Researcher: The target is the FeS cluster biogenesis domain-containing protein from Dehalococcoidia bacterium DG_22: MVTVTDRATQELRNMLAEASPEEGQTLRLVARAEGGFAVGLDQVRGDDKVVEAGGERVLVIASGLAETLEGAVIDVQETETGPKLTIS

The starting antibody Fv, numbered sequentially along each chain, is: VH: QVQLQQSGAEVKKPGESLKISCKGSGYGFSTPQFGWVRQMPGKGLEWMGIISRRRNEIRYSPSFQGQVTISADKSISTAYMQWSSLKASDTAMYYCARGRWPYMDLDTPFFHIIIDIWGQGTMVTVSS VL: DIQMTQSPSTLSASVGDRVTITCRASQSIGSFLAWYQQKPGKAPKLLIYQASRLQSGVPSRFSGSESGTEFTLTISSLQPDDFATYYCQQVYTEPRTFGQGTKLEIK

In silico complex, binder last:
């Protein structure tokens, strides 16, 4: 099971607002073909793992990727240029 | 439906001040980022700067730093551009635009902001 | 600042033609490039973001691709409505510079 910390859910909420989503959009975690991860705006799909902050959807993860990430933790690291999402 | 409505065309003389506006509507719970783009007559598009309301940040293109003032009023979803002393070379179309970032890499967390919604433009003419 | 160089500056083509417009970045910008269409007297309209992703409501005859620092906008079968000026913009870093534009004309 992917764990998302409280700090990360709040940062995801902030990021979603800043991305200026259209109605029904949220952030989707994707694995990049060249390695690493990204988030992008997408619609929710029926089999997604859904992460909420304050009752609002802030992140979705396709079920296949969520299985691959079993035991992973999504958290935030403070950096000189601001908060950075991490997956470990 | 997100819309950007800009203030009307302006005809001004050199040395006069001016403040133009861009009002956003149709937002859900999020406050938009506002950007400004200049287009001089017969010329291309020039990125002028952006205001990020979440971060309380205003960032200018180096070419426009000190030349104009970008601001916003969060309570009425309105962004502004202001000149203290207009010049004939300020004659141009000025577009406001909503910045959206549809994608961000976690390894290099740059906000790759695109302009997905444009205002109709405000023509500013500065002549004697 | 990252310079965006478009070619050609002007392109003449007929309805039904396949046309390509090229934009080259002065340094690596990943896939962080957008394409816009502008008709005279009108605001620009977003066509493509992330180098190759089609904005909602844009006809599928438009496509984008990338190779290194070179980016291409393709119109597979030119329609009368497509005669306009096209701009690329890098959105990798600030200032988010535009290319100088490519005017697509009827010939």
């Amino acid at each position: 099971m992917v764990t998302v910390t409280d700090r990360a859910t709040q940062e995801l909420r902030n990021m979603l607002a800043e991305a200026s989503p259209e109605e029904g959009q949220t952030l989707r975690l994707v694995a990049r073909a060249e390695g690493g991860f990204a988030v992008g705006l997408d619609q929710v799909r029926g089999d997604d793992k859904v992460v909420e902050a304050g009752g609002e959807r802030v992140l979705v993860i396709a079920s296949g990727l969520a299985e691959t990430l079993e035991g992973a933790v999504i958290d935030v690291q403070e950096t000189e240029t601001g908060p950075k999402l991490t997956i470990s | 439906q997100v819309q950007l409505q800009q203030s009307g065309a302006e005809v001004k003389k050199p040395g006069e001040s001016l403040k133009i506006s861009c009002k956003g509507s149709g937002y859900g719970f999020s406050t938009p980022q506002f950007g400004w783009v200049r287009q001089m007559p017969g010329k291309g598009l020039e990125w002028m700067g952006i205001i990020s309301r979440r971060r309380n940040e205003i960032r200018y293109s180096p070419s426009f730093q000190g030349q104009v003032t970008i601001s916003a009023d969060k309570s009425i979803s309105t962004a502004y551009m202001q000149w203290s002393s207009l010049k004939a070379s300020d004659t141009a179309m000025y577009y406001c635009a909503r910045g959206r970032w549809p994608y961000m890499d976690l390894d290099t967390p740059f906000f790759h902001i695109i302009i997905d919604i444009w205002g109709q433009g405000t023509m500013v003419t500065v002549s004697s | 600042d990252i310079q965006m160089t478009q070619s050609p500056s002007t392109l003449s083509a007929s309805v039904g033609d396949r046309v390509t417009i090229t934009c080259r970045a002065s340094q690596s910008i990943g896939s962080f490039l957008a394409w816009y269409q502008q008709k005279p007297g009108k605001a620009p309209k977003l066509l493509i973001y992330q180098a190759s992703r089609l904005q909602s409501g844009v006809p599928s005859r438009f496509s984008g691709s990338e190779s290194g620092t070179e980016f291409t906008l393709t119109i597979s079968s030119l329609q009368p409505d497509d005669f306009a000026t096209y701009y690329c913009q890098q959105v990798y870093t600030e200032p988010r510079t535009f290319g100088q534009g490519t005017k697509l004309e009827i010939k």

Modeller: All structures and binding changes here are computed predictions, not measurements.

Researcher: True or false: changing heavy-chain arginine 55 to lysine weakens binding.

Modeller: True, it is predicted to bind less well. In CDR-H2, Arg55 forms a salt bridge with Glu18 on a target helix, whereas the mutant has no reliable pose. Lysine keeps the charge, so arginine's reach or broad guanidinium group may matter. The starting design remains the current lead.

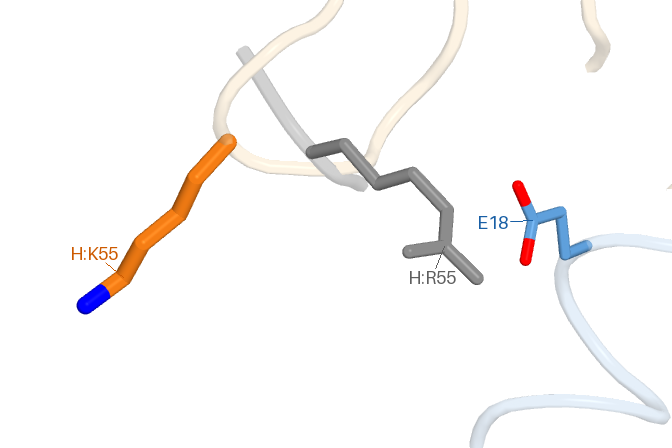
Heavy-chain arginine 55 (gray) to lysine (orange), with target Glu18 (blue). Each close-up shows one of several predicted models, with close polar atoms joined by dashes; some don't hold up in repeat predictions, and the text doesn't count them.

Researcher: Does changing heavy-chain phenylalanine 111 to leucine make a stronger binder?

Modeller: Yes, stronger in the prediction, and it becomes the current lead. Phe111 in CDR-H3 only grazes target Glu18, and leucine makes no lasting target contact. Heavy-chain Met104 also loses its packing against target Val39, so the contacts don't explain the gain.

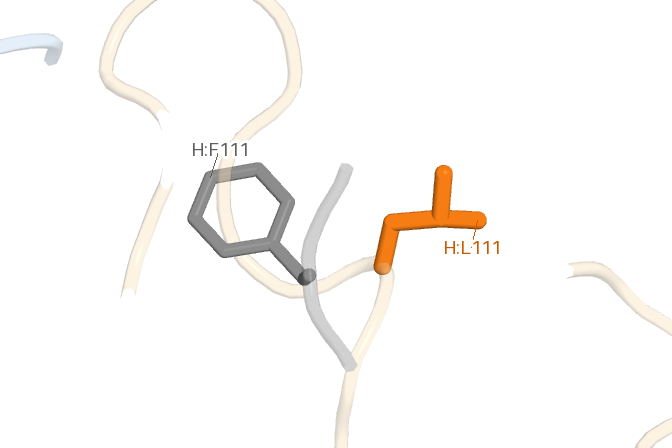
Heavy-chain phenylalanine 111 to leucine, with no target residue close enough to draw.

Researcher: What's the effect of heavy-chain proline 102 to valine?

Modeller: Neutral, as modelled. Either residue at this CDR-H3 position forms a backbone-to-backbone hydrogen bond with target Leu41, which apparently doesn't require proline's ring. Elsewhere, the heavy chain gains contacts with target Met15 and Lys84 and loses a hydrogen bond to Ser20. Proline stays.

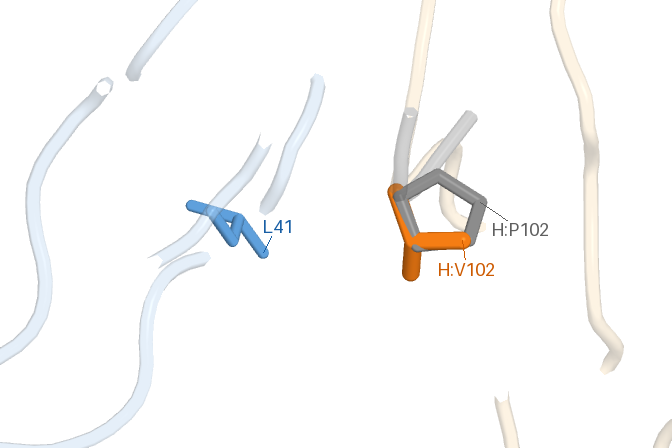
Heavy-chain proline 102 to valine, with target Leu41.

Researcher: Characterise the effect of heavy-chain serine 30 to tyrosine.

Modeller: Neutral: predicted binding is about the same. Ser30 in CDR-H1 has no consistent target contact, while the larger tyrosine rests against Ala17 on the target helix. That small surface seems to offer little, and the replacement isn't kept.

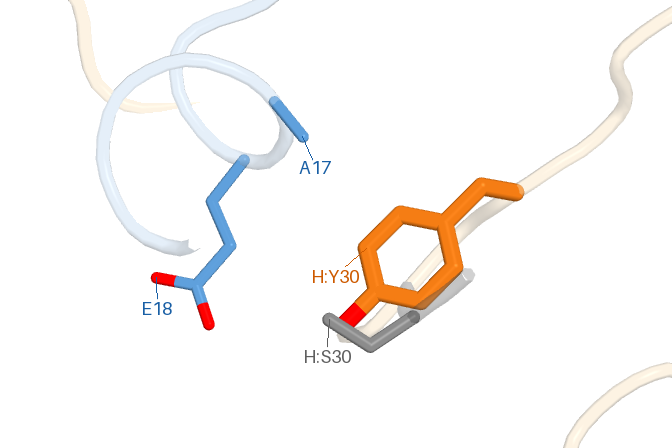
Heavy-chain serine 30 to tyrosine, with target Ala17 and Glu18.

Researcher: Predict how heavy-chain tyrosine 103 to glutamate affects complex formation.

Modeller: It is predicted to be strongly disfavoured. Tyr103 in CDR-H3 lies against Ala38 on a target strand, and the mutant cannot be placed with confidence. Trading an aromatic ring for a charge probably suits that nonpolar spot poorly. Tyrosine stays.

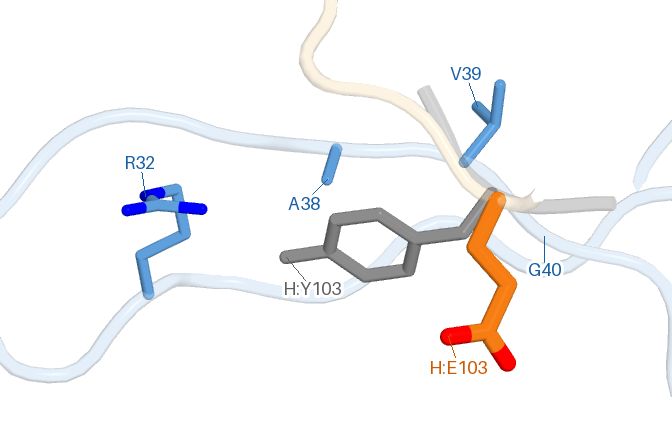
Heavy-chain tyrosine 103 to glutamate, with target Arg32, Ala38, Val39 and Gly40.

Researcher: Suppose we change heavy-chain methionine 104 to tryptophan. Is that a poorer binder?

Modeller: Yes, a far poorer one is expected. In the current lead, this CDR-H3 residue pairs its backbone with target Val39 through a hydrogen bond. No dependable pose emerges with tryptophan, whose bulk may keep the backbones apart. Methionine stays.

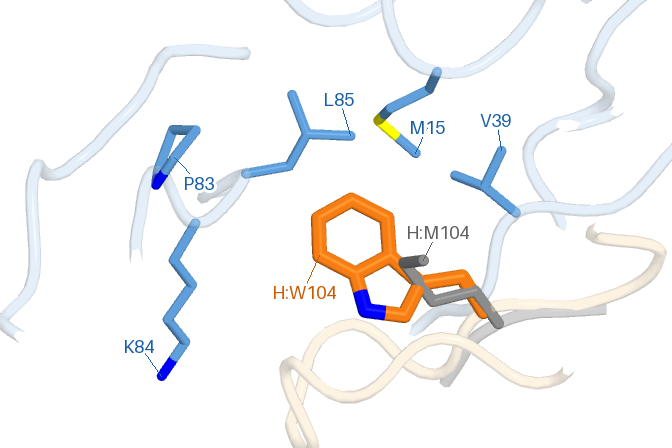
Heavy-chain methionine 104 to tryptophan, with target Met15, Val39, Pro83, Lys84 and Leu85.

Researcher: True or false: with heavy-chain arginine 54 to glutamate, the antibody no longer binds as well as the current lead.

Modeller: True, its predicted binding is much weaker. Arg54 in CDR-H2 only brushes target Thr81, Gly82 and Pro83 in the current lead, but forms salt bridges with target Glu11 and Glu18 in the starting design. The mutant's placement is uncertain; repulsion from those glutamates is a plausible cause. Arginine stays.

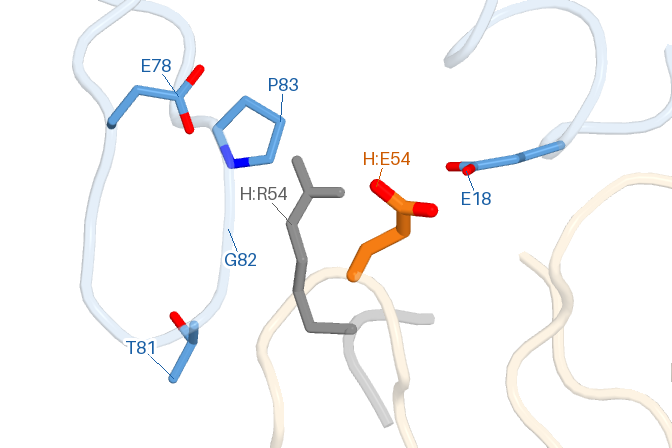
Heavy-chain arginine 54 to glutamate, with target Glu18, Glu78, Thr81, Gly82 and Pro83.

Researcher: Is the heavy-chain methionine 104 to isoleucine mutant a stronger binder?

Modeller: No, it is computed to be much weaker, and is set aside. Methionine's backbone bond to target Val39 gives way to an unreliable pose. Hydrophobicity alone seems insufficient: isoleucine branches next to the backbone and may not fit where flexible methionine does.

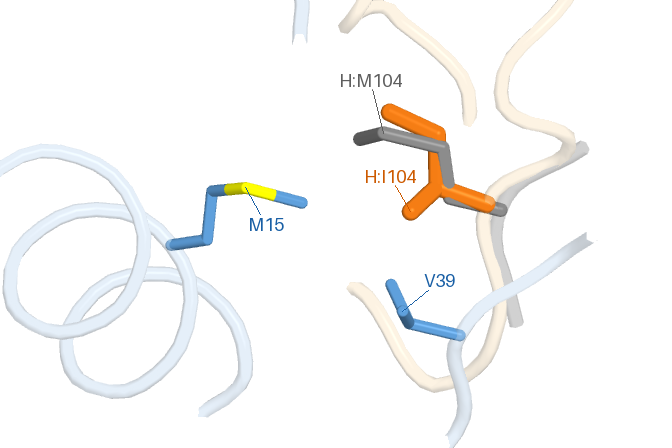
Heavy-chain methionine 104 to isoleucine, with target Met15 and Val39.

Researcher: What does heavy-chain arginine 54 to asparagine do to binding?

Modeller: Negative, and strongly so in the prediction. Arginine's light touch on target Thr81 to Pro83 hardly explains that, but the mutant has no convincing pose. Asparagine is neutral, suggesting that losing positive charge or reach is costly even without repulsion. The current lead stands.

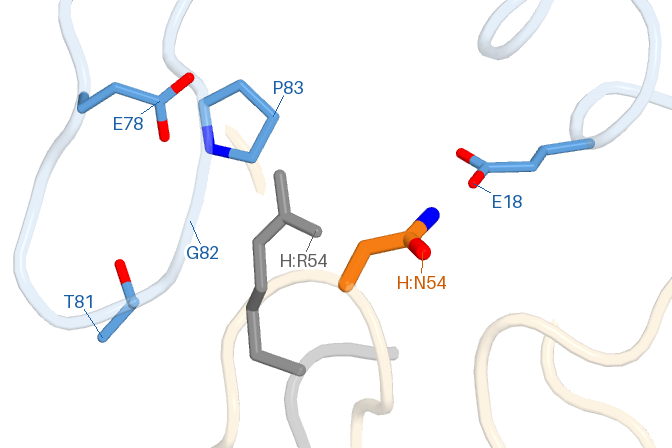
Heavy-chain arginine 54 to asparagine, with target Glu18, Glu78, Thr81, Gly82 and Pro83.

Researcher: How would you characterise heavy-chain arginine 54 to lysine?

Modeller: Unfavourable: modelled binding suffers, though less than with glutamate or asparagine. Lysine skims target Asn14 and Glu18 instead of Thr81 to Pro83. Together, these mutants suggest that positive charge helps near the acidic helix and that arginine's shape adds something more. Arginine is retained.

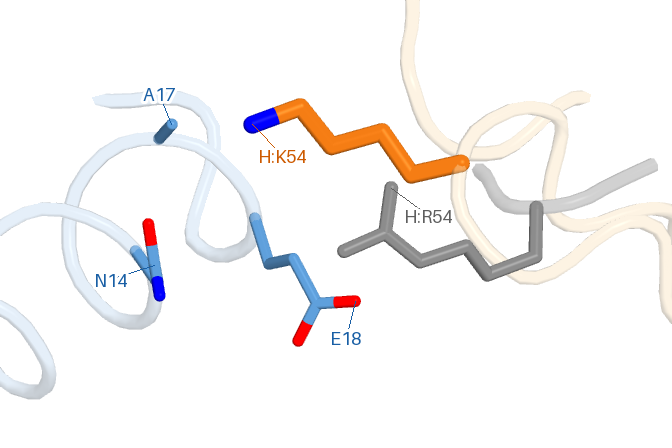
Heavy-chain arginine 54 to lysine, with target Asn14, Ala17 and Glu18.

Researcher: What do you predict for complex formation with heavy-chain leucine 106 to arginine?

Modeller: It is predicted to be heavily disfavoured. Leu106 in CDR-H3 nestles against target Phe37, Val39 and Leu85, and its backbone hydrogen-bonds to that of Phe37. The mutant has no trustworthy pose, probably because this hydrophobic patch cannot compensate for burying a charge. Leucine stays.

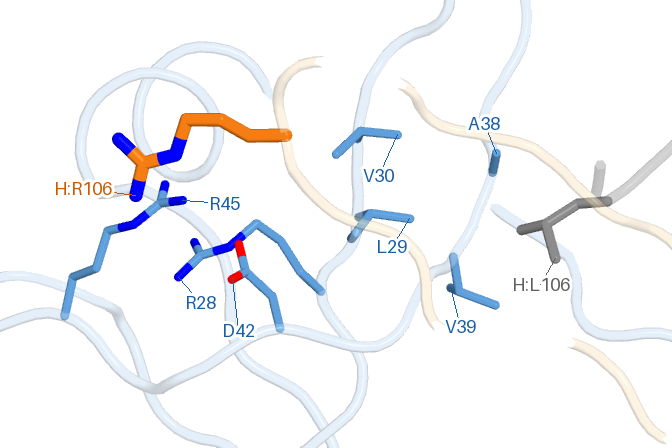
Heavy-chain leucine 106 to arginine, with target residues including Val30, Ala38 and Val39.

Researcher: Suppose the replacement is heavy-chain tryptophan 101 to methionine. Does the binder become poorer?

Modeller: No, it is predicted to be far better, and becomes the current lead, keeping Leu111. Trp101 in CDR-H3 packs against target Met15, Glu18, Ala19, Leu27 and Val39. Methionine keeps only the Glu18 packing but adds a backbone-to-backbone hydrogen bond there.

Its heavy-chain neighbours gain too: Arg100 hydrogen-bonds to the backbone of target Ser20, Pro102 meets target Leu41, and Met104 settles against target Met15. A slimmer side chain may let the whole loop sit more snugly.

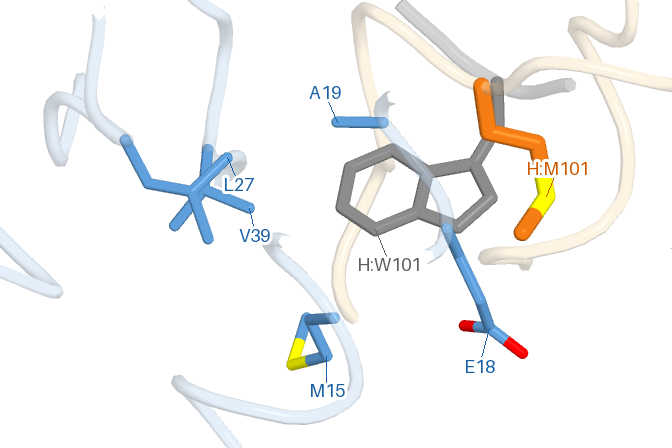
Heavy-chain tryptophan 101 to methionine, with target Met15, Glu18, Ala19, Leu27 and Val39.

Researcher: True or false: heavy-chain methionine 104 to proline weakens binding relative to the current lead.

Modeller: True, predicted binding falls sharply. Met104 now packs against target Met15 and Val39 as well as bonding to the Val39 backbone. The mutant cannot be positioned reliably. Proline lacks both an amide hydrogen and methionine's reach, so it may spoil pairing and packing alike. Methionine stays.

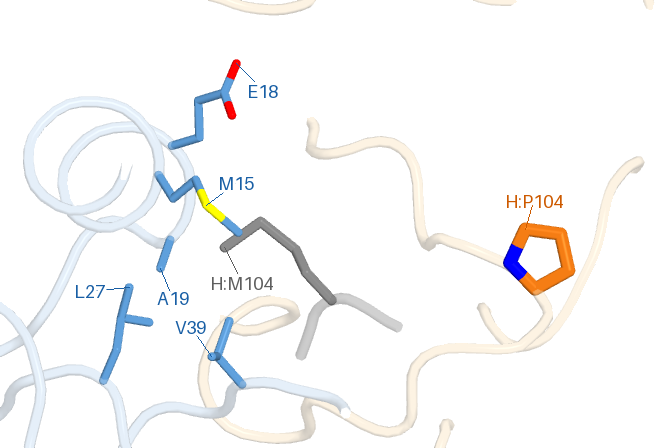
Heavy-chain methionine 104 to proline, with target Met15, Glu18, Ala19, Leu27 and Val39.

Researcher: Is the heavy-chain arginine 55 to tyrosine mutant stronger than the current lead?

Modeller: No, far weaker as modelled. Arg55 here forms salt bridges with target Glu11 and Glu18, while the mutant's binding mode is unresolved. Tyrosine cannot supply the charge, and since lysine also falls short, both charge and geometry probably count. Arginine stays.

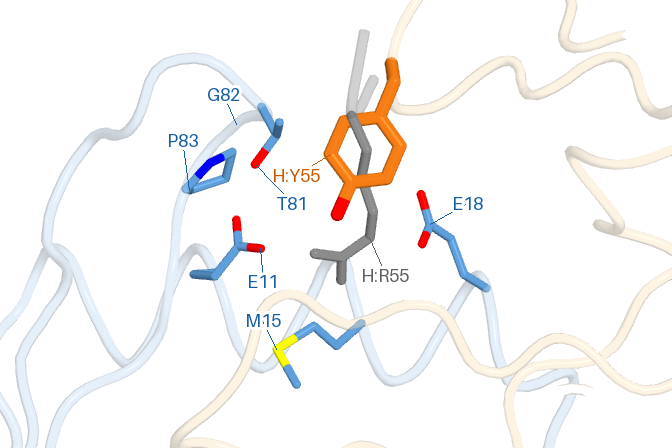
Heavy-chain arginine 55 to tyrosine, with target residues including Glu11, Met15 and Glu18.

Researcher: What's the effect of heavy-chain glycine 28 to aspartate?

Modeller: Positive, by prediction, and this mutant becomes the current lead. Neither residue at this CDR-H1 position holds a target contact, but heavy-chain Gln33 gains a hydrogen bond to target Glu18. The benefit may be indirect, perhaps because replacing flexible glycine steadies the loop.

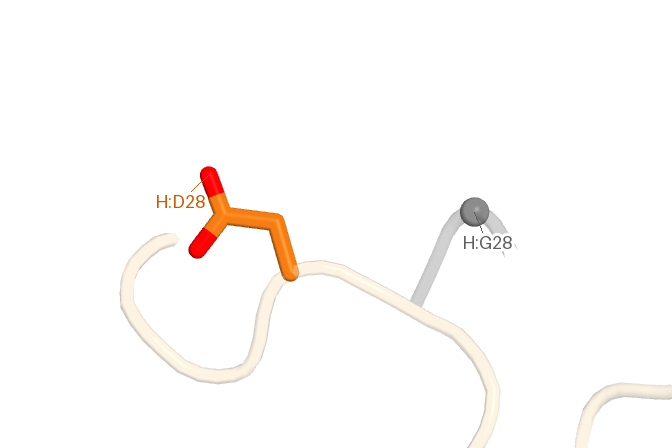
Heavy-chain glycine 28 to aspartate, with no target residue close enough to draw.

Researcher: Which design is best overall?

Modeller: The one combining heavy-chain phenylalanine 111 to leucine, tryptophan 101 to methionine and glycine 28 to aspartate. It is predicted to bind far better than the start, with a confidently modelled interface.

Its sequence is: VH: QVQLQQSGAEVKKPGESLKISCKGSGYDFSTPQFGWVRQMPGKGLEWMGIISRRRNEIRYSPSFQGQVTISADKSISTAYMQWSSLKASDTAMYYCARGRMPYMDLDTPFLHIIIDIWGQGTMVTVSS VL: DIQMTQSPSTLSASVGDRVTITCRASQSIGSFLAWYQQKPGKAPKLLIYQASRLQSGVPSRFSGSESGTEFTLTISSLQPDDFATYYCQQVYTEPRTFGQGTKLEIK

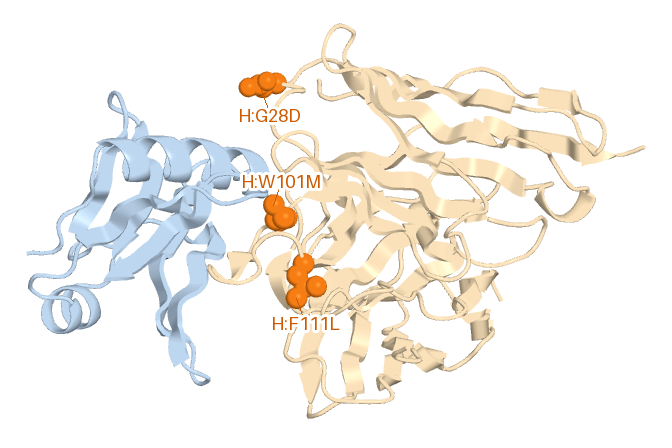
The final complex, with the target pale blue, the binder pale orange and side chains that differ from the start as orange spheres.

Researcher: What does this target want from a binder?

Modeller: The predictions favour a CDR-H3 that pairs with the target's strands, through the backbones of heavy-chain 102, 104 and 106 with target Leu41, Val39 and Phe37. Along that loop, they prefer methionine to tryptophan at 101, accept proline or valine at 102, and favour aromatic tyrosine at 103, unbranched methionine at 104 and hydrophobic leucine at 106.

They also favour arginines at heavy-chain 54 and 55, facing target Glu11 and Glu18. In the final model, heavy-chain Asp105 and Asp107 form salt bridges with target Arg32 and Lys84, and light-chain Arg53 and Ser56 hydrogen-bond to target Leu41 and Glu22, though no mutant tests these.

On the heavy chain, the predictions argue against giving up either arginine, even for lysine, putting charge at 103 or 106, and placing bulky, branched or backbone-constraining residues at 104.